Interviewer: A loop phenylalanine, flanked by an isoleucine and acidic residues, marks this site on [ribosomal protein bS18]-alanine N-acetyltransferase from Lactobacillales.

The target sequence is: MIVTKENYEPLELAGKLYEVAEKSYLHGSPWNQKQFQEDLVNPYSQYLIWLEETKIIGFIAFHQIFDEIEVMHVVVLPAYQGGKIGYALFLQLNQQAKKAEIRQIFLEVRQSNKVARHLYEKSGFEVIGERENYYQNPVEKAILMVKKR

The starting minibinder, of 94 residues, is: MEKELEVYALVRGEGNPEPVDKKVILVDSWEVETKKGKILVLQFRDENGKLYFKHMIVEFGKKLIEDLEKGIPPPSISAIERSKEEFEEKLKKN

Here is the predicted structure of the unmutated complex.
Amino acid sequence: MIVTKENYEPLELAGKLYEVAEKSYLHGSPWNQKQFQEDLVNPYSQYLIWLEETKIIGFIAFHQIFDEIEVMHVVVLPAYQGGKIGYALFLQLNQQAKKAEIRQIFLEVRQSNKVARHLYEKSGFEVIGERENYYQNPVEKAILMVKKR
Amino acid sequence: MEKELEVYALVRGEGNPEPVDKKVILVDSWEVETKKGKILVLQFRDENGKLYFKHMIVEFGKKLIEDLEKGIPPPSISAIERSKEEFEEKLKKN
């Protein structure tokens, strides 16, 4: 079941999202809990959250301002990776983007993250650039991808 | 802002859907009030004098500018060639 941030109190949700991100990113969460909390109260930040009962299994965090979306996080717990949760979350994002007449969706991804890159390509994203030394701990190139509408 | 900051950005010409990755200069930024709250607008210029605009959540846009001033590469930047008047009119409608 997919829900949104409006189903939660921001402080409670920030803790839950941080725990999921910390367990799911190979190198730990890029945001700390306070950063999630601050993002959650912003009216331009949106979240698509995959629930199984009361447990958050994965989410997409994104900023939607007018006709553009910038994806901030795409996270699925390790035990649930390789299923269709990531694809289902992107399908929902694409449906929302279509209804809102979004012109472009942007994201970055570690060069080495081949699973995520394949998911994004299957979801209609194309590579349009690179940024050397963008990621830290370890240092790694970012691949820039866009989905045009 | 007096200081010109170079950055690579994904820019699009008017009517051209294909973004191009190119070096641009951040030449101005300002806050705009919308029905939902404030956003930050960033104005860029390319080597030919064309202007490109991006909107961001204020806190993220301020962080981006601070990082550029420190020489830290920003996240991906996308910007669209538009007239300033046209862009601001769109913002008023939310």

How should we read the results?

Designer: All structures and outcomes here are computed predictions, not measurements, and real binding may differ.

Interviewer: The first design is D21E+I57P+F60R. The binder's D21 pairs with target R131, its loop residue I57 rests on N42, Y44 and H63, and its helical F60 meets W31, H63 and M72. What happens?

Designer: Predicted binding is far weaker, and the model cannot place the binder reliably. Proline may distort the loop, but no mutation can be singled out.

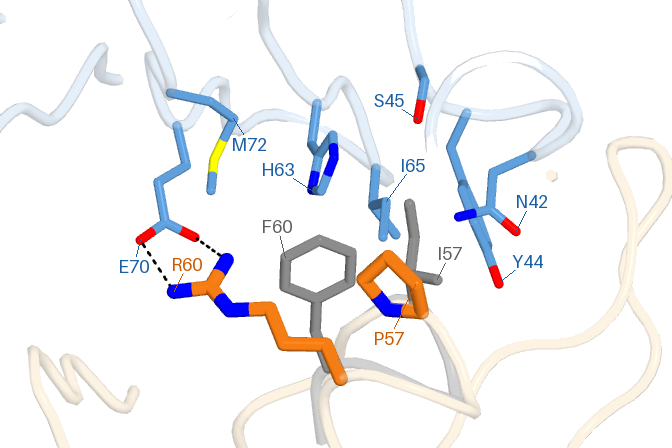
I57P and F60R near target N42, Y44, H63 and E70, with old side chains gray, new ones orange and target residues blue. Dashes in these pictures mark polar contacts in a single prediction; a bond that most other predictions lack is treated as absent in the text.

Interviewer: What about I57V+P75R+S76F? In another binder loop, P75 touches target Y134, while S76 hydrogen bonds to E108 and touches L144.

Designer: The predicted effect is neutral, so the starting design remains the parent sequence. R75 forms salt bridges with target E70 and E108, and F76 reaches F106. V57 gives up target Y44, however, so gains and losses may cancel.

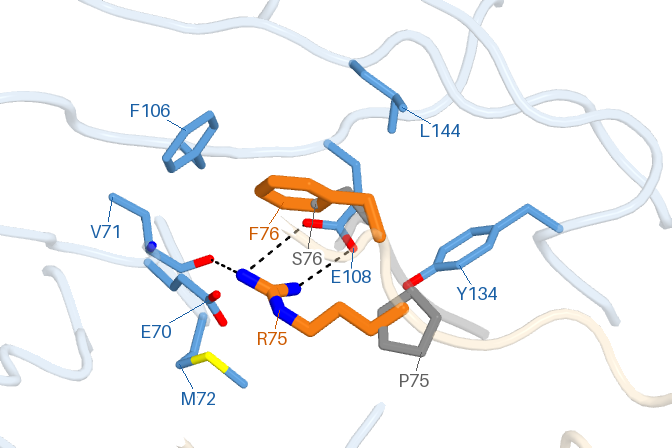
S76F and P75R beside target E70, F106, E108 and L144.

Interviewer: And T34L+I57Y+P75Y? T34, on the binder's second strand, hydrogen bonds to target Y44.

Designer: Predicted binding is about the same. L34 trades that bond for contact with target F66, Y57 trades H63 for P43, and Y75 stays on Y134. These positions seem to have room for such larger residues.

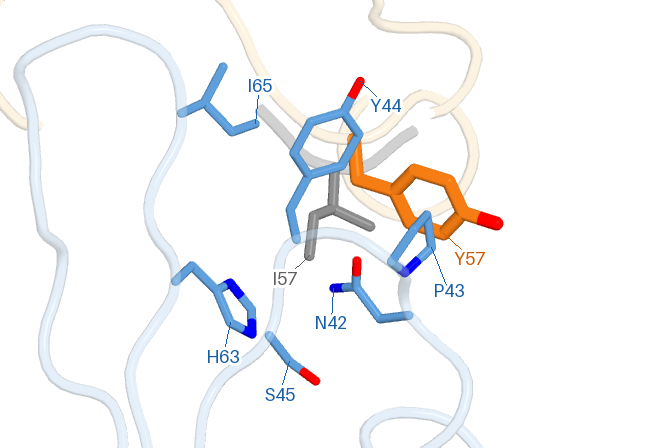
I57Y among target N42, P43, Y44 and H63.

Interviewer: Take H55T+S76F+N94H. Besides replacing the serine at target E108, it changes strand residue H55, which bonds to target I65's backbone, and terminal N94, which grazes F66.

Designer: The predicted effect is positive, and this becomes the parent sequence. F76 lies against target F106, E108 and L144, keeping a backbone hydrogen bond to E108. T55 loses its hydrogen bond, but it and H94 both contact target F66. Covering more nonpolar surface probably helps, though the credit belongs to the set.

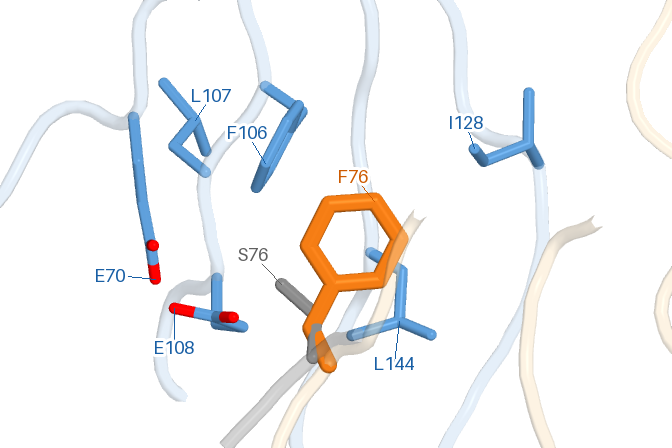
S76F with target F106, E108 and L144.

Interviewer: From there, what does F76V+S78T+R82P do? Besides that new ring, it alters strand residue S78, hydrogen bonded to target E68 and Q104, and loop residue R82, near the like-charged target R103.

Designer: Little changes in predicted binding, and the parent sequence stays. V76 keeps target E108 and L144, T78 touches F106 without the hydrogen bonds, and P82 makes no lasting contact. Relief of charge repulsion might offset the losses.

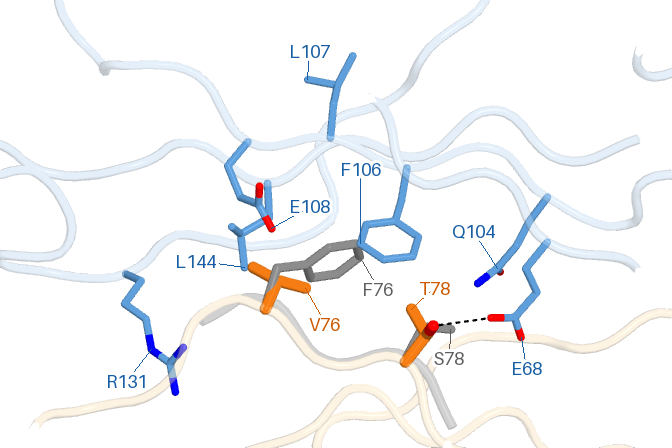
F76V and S78T near target E68, Q104, F106 and L144.

Interviewer: Next is L26I+T34M+F60R. Binder L26, on the second strand, has no stable target partner, T34 bonds to target Y44, and F60 sits against W31, H63 and M72.

Designer: By the model, this is far more likely to bind, and all three mutations join the parent sequence. R60 hydrogen bonds to target H63 and forms a salt bridge with E70, M34 lies on Y44, and I26 still lacks a partner. Arginine plausibly suits this polar, acidic patch. It also appears in the first design, where its companions may mask any benefit.

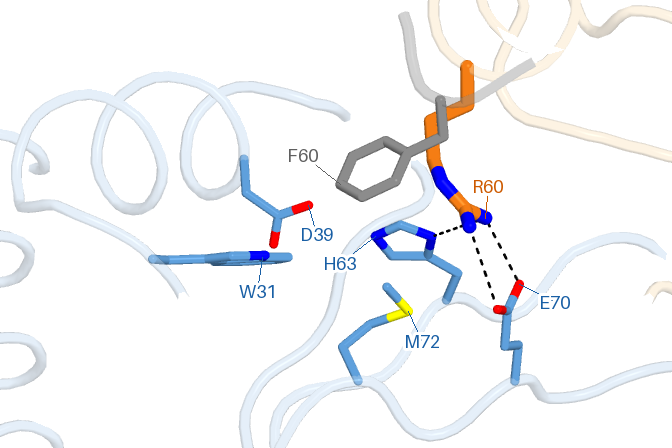
F60R among target W31, H63, E70 and M72.

Interviewer: How does M56V+F87Y+L91K fare? Strand residue M56 skims target I65, while F87 and L91, on the binder's second helix, press against F66.

Designer: The predicted effect is strongly negative. V56 remains marginal and Y87 keeps target F66, but K91 hardly reaches it. A more polar helix face probably covers that ring poorly.

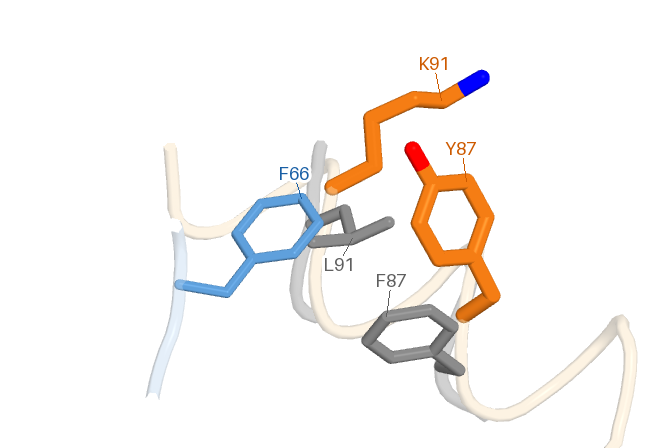
F87Y and L91K around target F66.

Interviewer: Consider T55L+I57S+F76V. In the parent sequence, T55 touches target I65, I57 touches N42, Y44 and H63, and F76 spans F106, E108, R131 and L144.

Designer: Predicted binding is much weaker. L55 adds target F66, but S57 has only a hydrogen bond to N42, and V76 loses F106 and R131 while gaining Y134. Lost packing is the likely cost, although F76V is tolerated in an earlier combination.

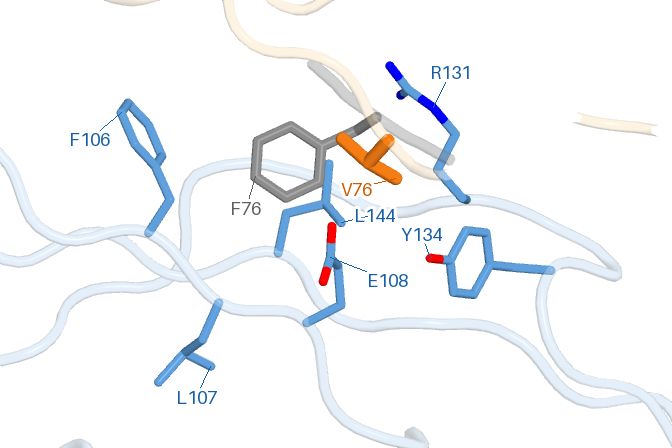
F76V beside target F106, R131, Y134 and L144.

Interviewer: What of I57M+F76W+L91Y, at the binder positions facing target Y44, F106 and F66 respectively?

Designer: The model finds it much less likely to bind. Each new residue keeps the old partners, so their contacts don't explain it. Altered shapes may displace neighbors, since binder T55, R60 and I80 each lose some packing.

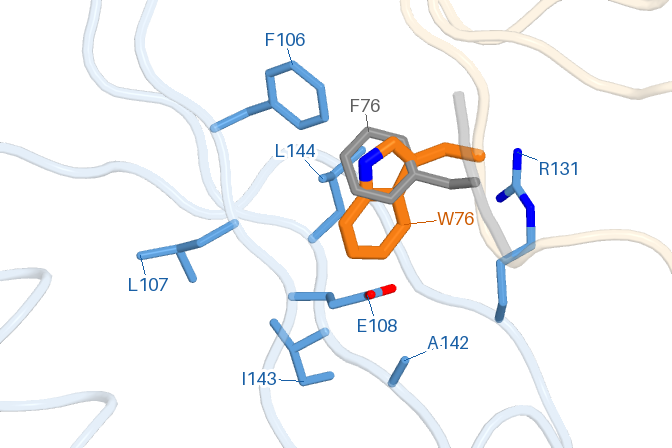
F76W with target F106, E108, R131 and L144.

Interviewer: And Y8I+I57H+R82A? Y8, on the binder's first strand, lies along target R131, I57 is at Y44, and R82 now touches F66 and pairs with D67.

Designer: There is a large negative predicted effect. H57 adds hydrogen bonds to target N42 and S45, but I8 scarcely meets R131 and A82 loses its contacts. The shorter side chains may cost more than those bonds repay.

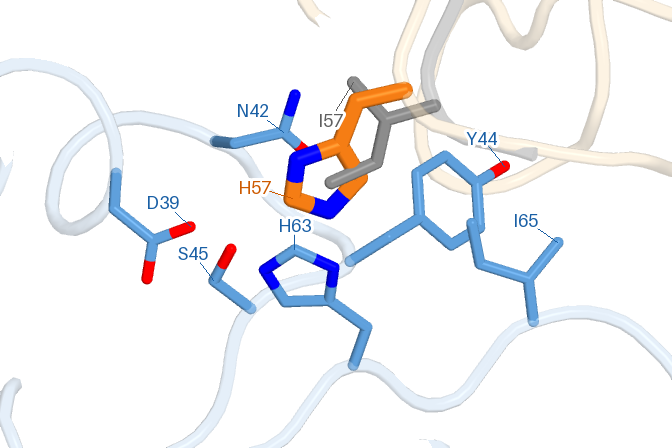
I57H near target N42, Y44, S45 and H63.

Interviewer: D21Y+I39F+F87I changes the binder's salt bridge to target R131, a strand residue against Y44 and I65, and a helix contact with F66. What follows?

Designer: Far weaker predicted binding, with no trustworthy arrangement of the complex to inspect. Losing the charge pair or crowding position 39 could be responsible.

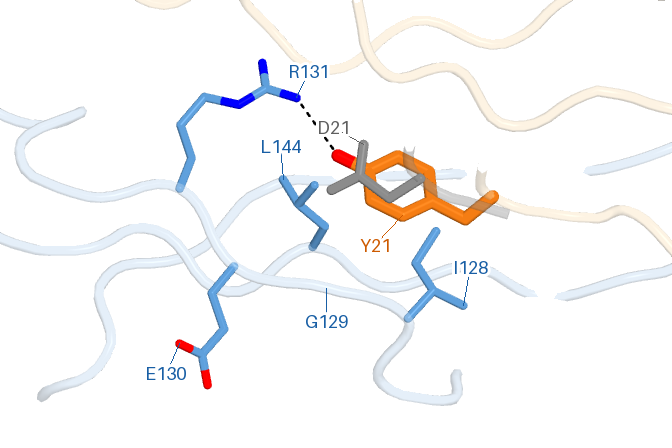
D21Y beside target I128, E130 and R131.

Interviewer: How about R12W+M34Y+R60N? Binder R12, on the first strand, hydrogen bonds to target Q104 and the R103 backbone. M34 meets Y44, and R60 engages H63 and E70.

Designer: This design is far less likely to bind, by the model. Y34 gains hydrogen bonds, but W12 merely leans on target Q104, and N60 loses E70 and nearly all contact with H63. The arginines' reach and polar bonds seem hard to replace.

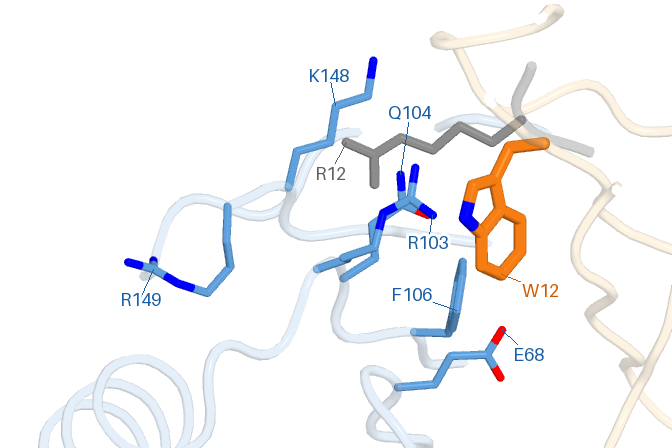
R12W near target E68, R103 and Q104.

Interviewer: Then S78H+F87E+L91V? Binder S78 bonds to target E68 and touches F106, and the other two rest on F66.

Designer: Predicted binding weakens sharply. H78 keeps target F106 but loses the hydrogen bond, and E87 leaves F66, although V91 stays. A carboxylate is probably a poor neighbor for that ring.

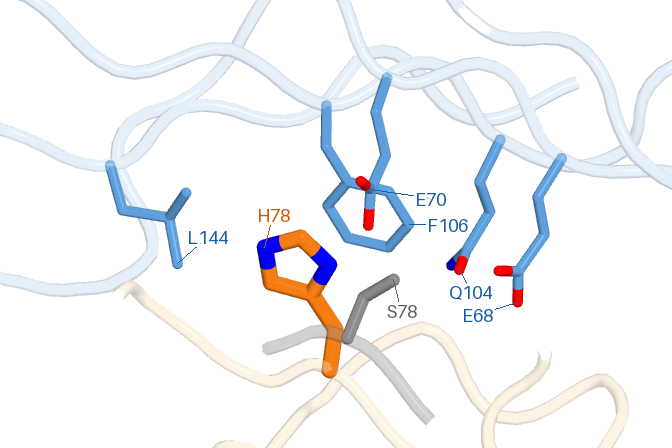
S78H with target E68, Q104 and F106.

Interviewer: In P75M+I80K+R82Y, P75 only brushes target Y134, strand residue I80 lies against E68 and R103, and R82 pairs with D67. What is the result?

Designer: The predicted effect is negative. M75 remains peripheral, K80 just grazes target D67, and Y82 finds no regular partner. Lysine makes no salt bridge despite the nearby acids, so the lost packing and charge pair apparently go uncompensated.

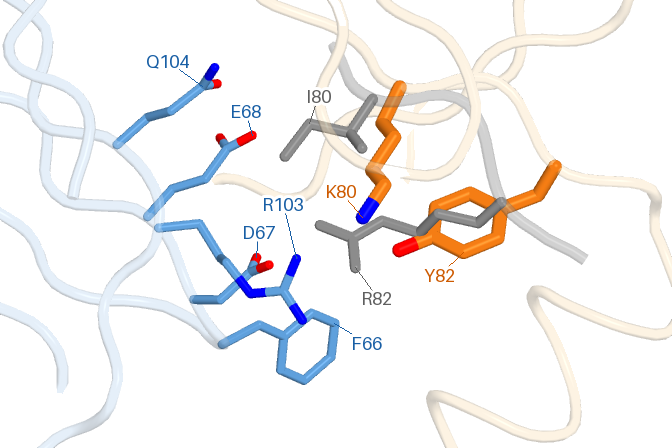
I80K and R82Y near target D67, E68 and R103.

Interviewer: What about K38M+P75I+S78F? Strand residue K38 skims target Y44, P75 skims Y134, and S78 bonds to E68.

Designer: Binding is less likely, by the model. M38 and I75 stay at the fringe, while F78 covers target Q104, F106 and V146. That packing may not make up for the hydrogen bonds lost from binder S78 and R12.

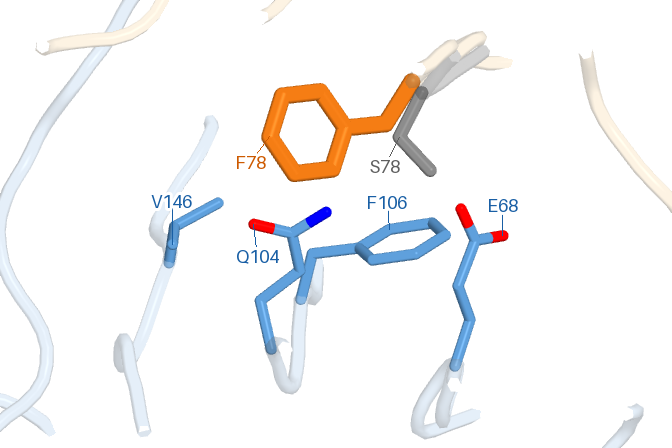
S78F among target E68, Q104, F106 and V146.

Interviewer: And T55S+R60K+F76L, where the binder meets target I65, the H63 and E70 pair, and the patch from F106 to R131?

Designer: Predicted binding is much weaker. S55 shifts to target F66, K60 keeps E70 but loses H63, and L76 loses R131. Charge or hydrophobicity alone may be insufficient without the shape to bridge several partners.

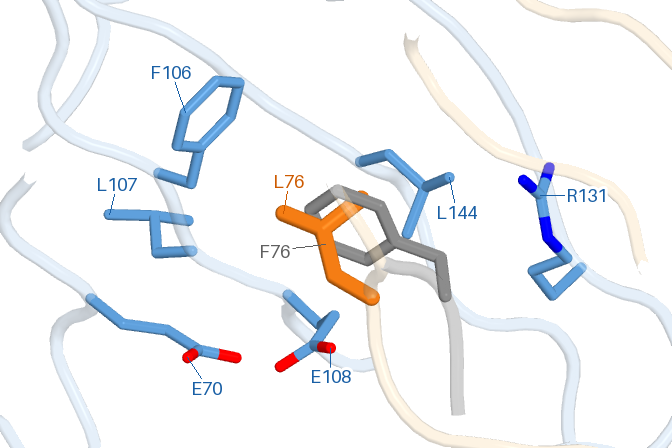
F76L beside target F106, E108, R131 and L144.

Interviewer: R12Y+F76I+R82Y replaces the arginine bonded to target R103 and Q104, the ring on F106, and the partner of D67. How does it compare?

Designer: Its predicted effect is heavily negative. Y12 touches target Q104 and F106 without hydrogen bonding, I76 loses F106, and Y82 disengages. Binder K90 takes over D67, so lost bonds at 12 and packing at 76 may matter more.

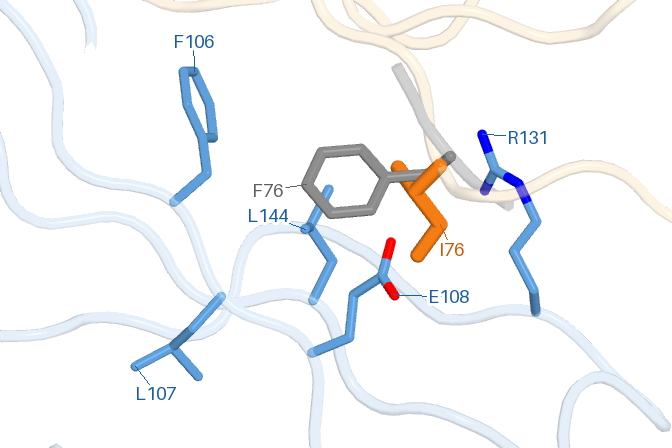
F76I with target F106, E108, R131 and L144.

Interviewer: What happens with M34Q+I80V+K90R? M34 rests on target Y44, I80 on E68 and R103, and helical K90 on F66.

Designer: The model makes it much less likely to bind. Q34 moves to target F66, V80 hardly reaches E68, and R90 exchanges F66 for a salt bridge with D67. The lost packing probably outweighs the new charge pair.

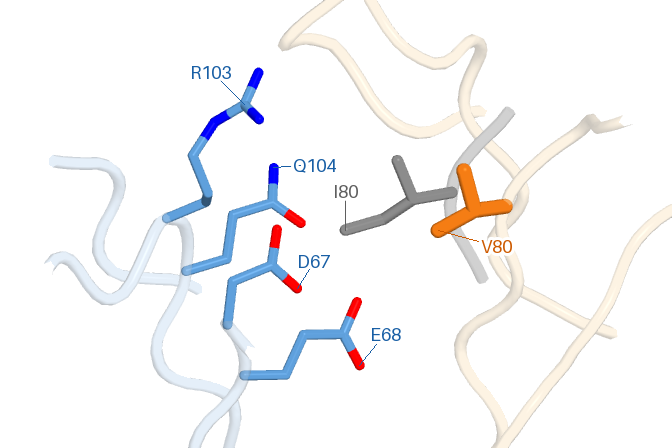
I80V near target D67, E68 and R103.

Interviewer: Which design is best overall?

Designer: The one combining H55T+S76F+N94H with L26I+T34M+F60R. Its predicted binding is far stronger than the starting design's, and its interface is modelled with confidence.

Its sequence is: MEKELEVYALVRGEGNPEPVDKKVIIVDSWEVEMKKGKILVLQFRDENGKLYFKTMIVERGKKLIEDLEKGIPPPFISAIERSKEEFEEKLKKH

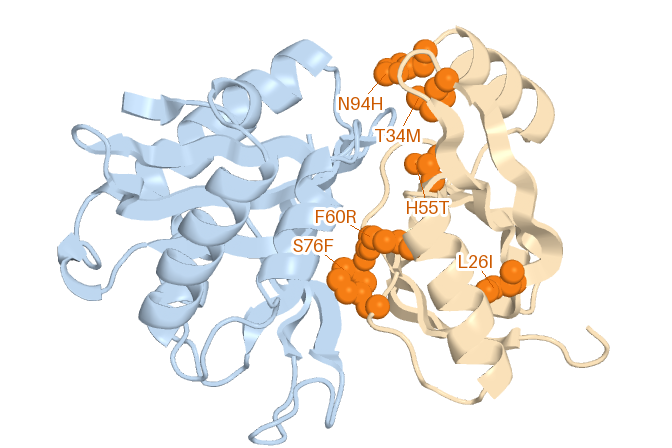
The whole final complex, with the target pale blue, the binder pale orange and side chains that differ from the start as orange spheres.

Interviewer: So what does this target want from a binder?

Designer: The predictions favor nonpolar cover for its aromatic residues. Binder F87 and L91 lie on target F66, joined by K90 and H94. Binder M34, I39 and I57 gather around target Y44, and a phenylalanine at 76 spans target F106, L144 and R131.

Between those patches, they favor well-placed polar groups: arginine at 60 for target H63 and E70, arginine at 12 for Q104 and the R103 backbone, aspartate at 21 for R131, and a small serine at 78 for E68, with binder I80 packed alongside.

They disfavor combinations that put charge at 87 or 91, aromatics at 12 or bulk at 78, or that replace R60, F76 or I80 in this interface. Since the mutations come in groups, each single-position preference remains an inference.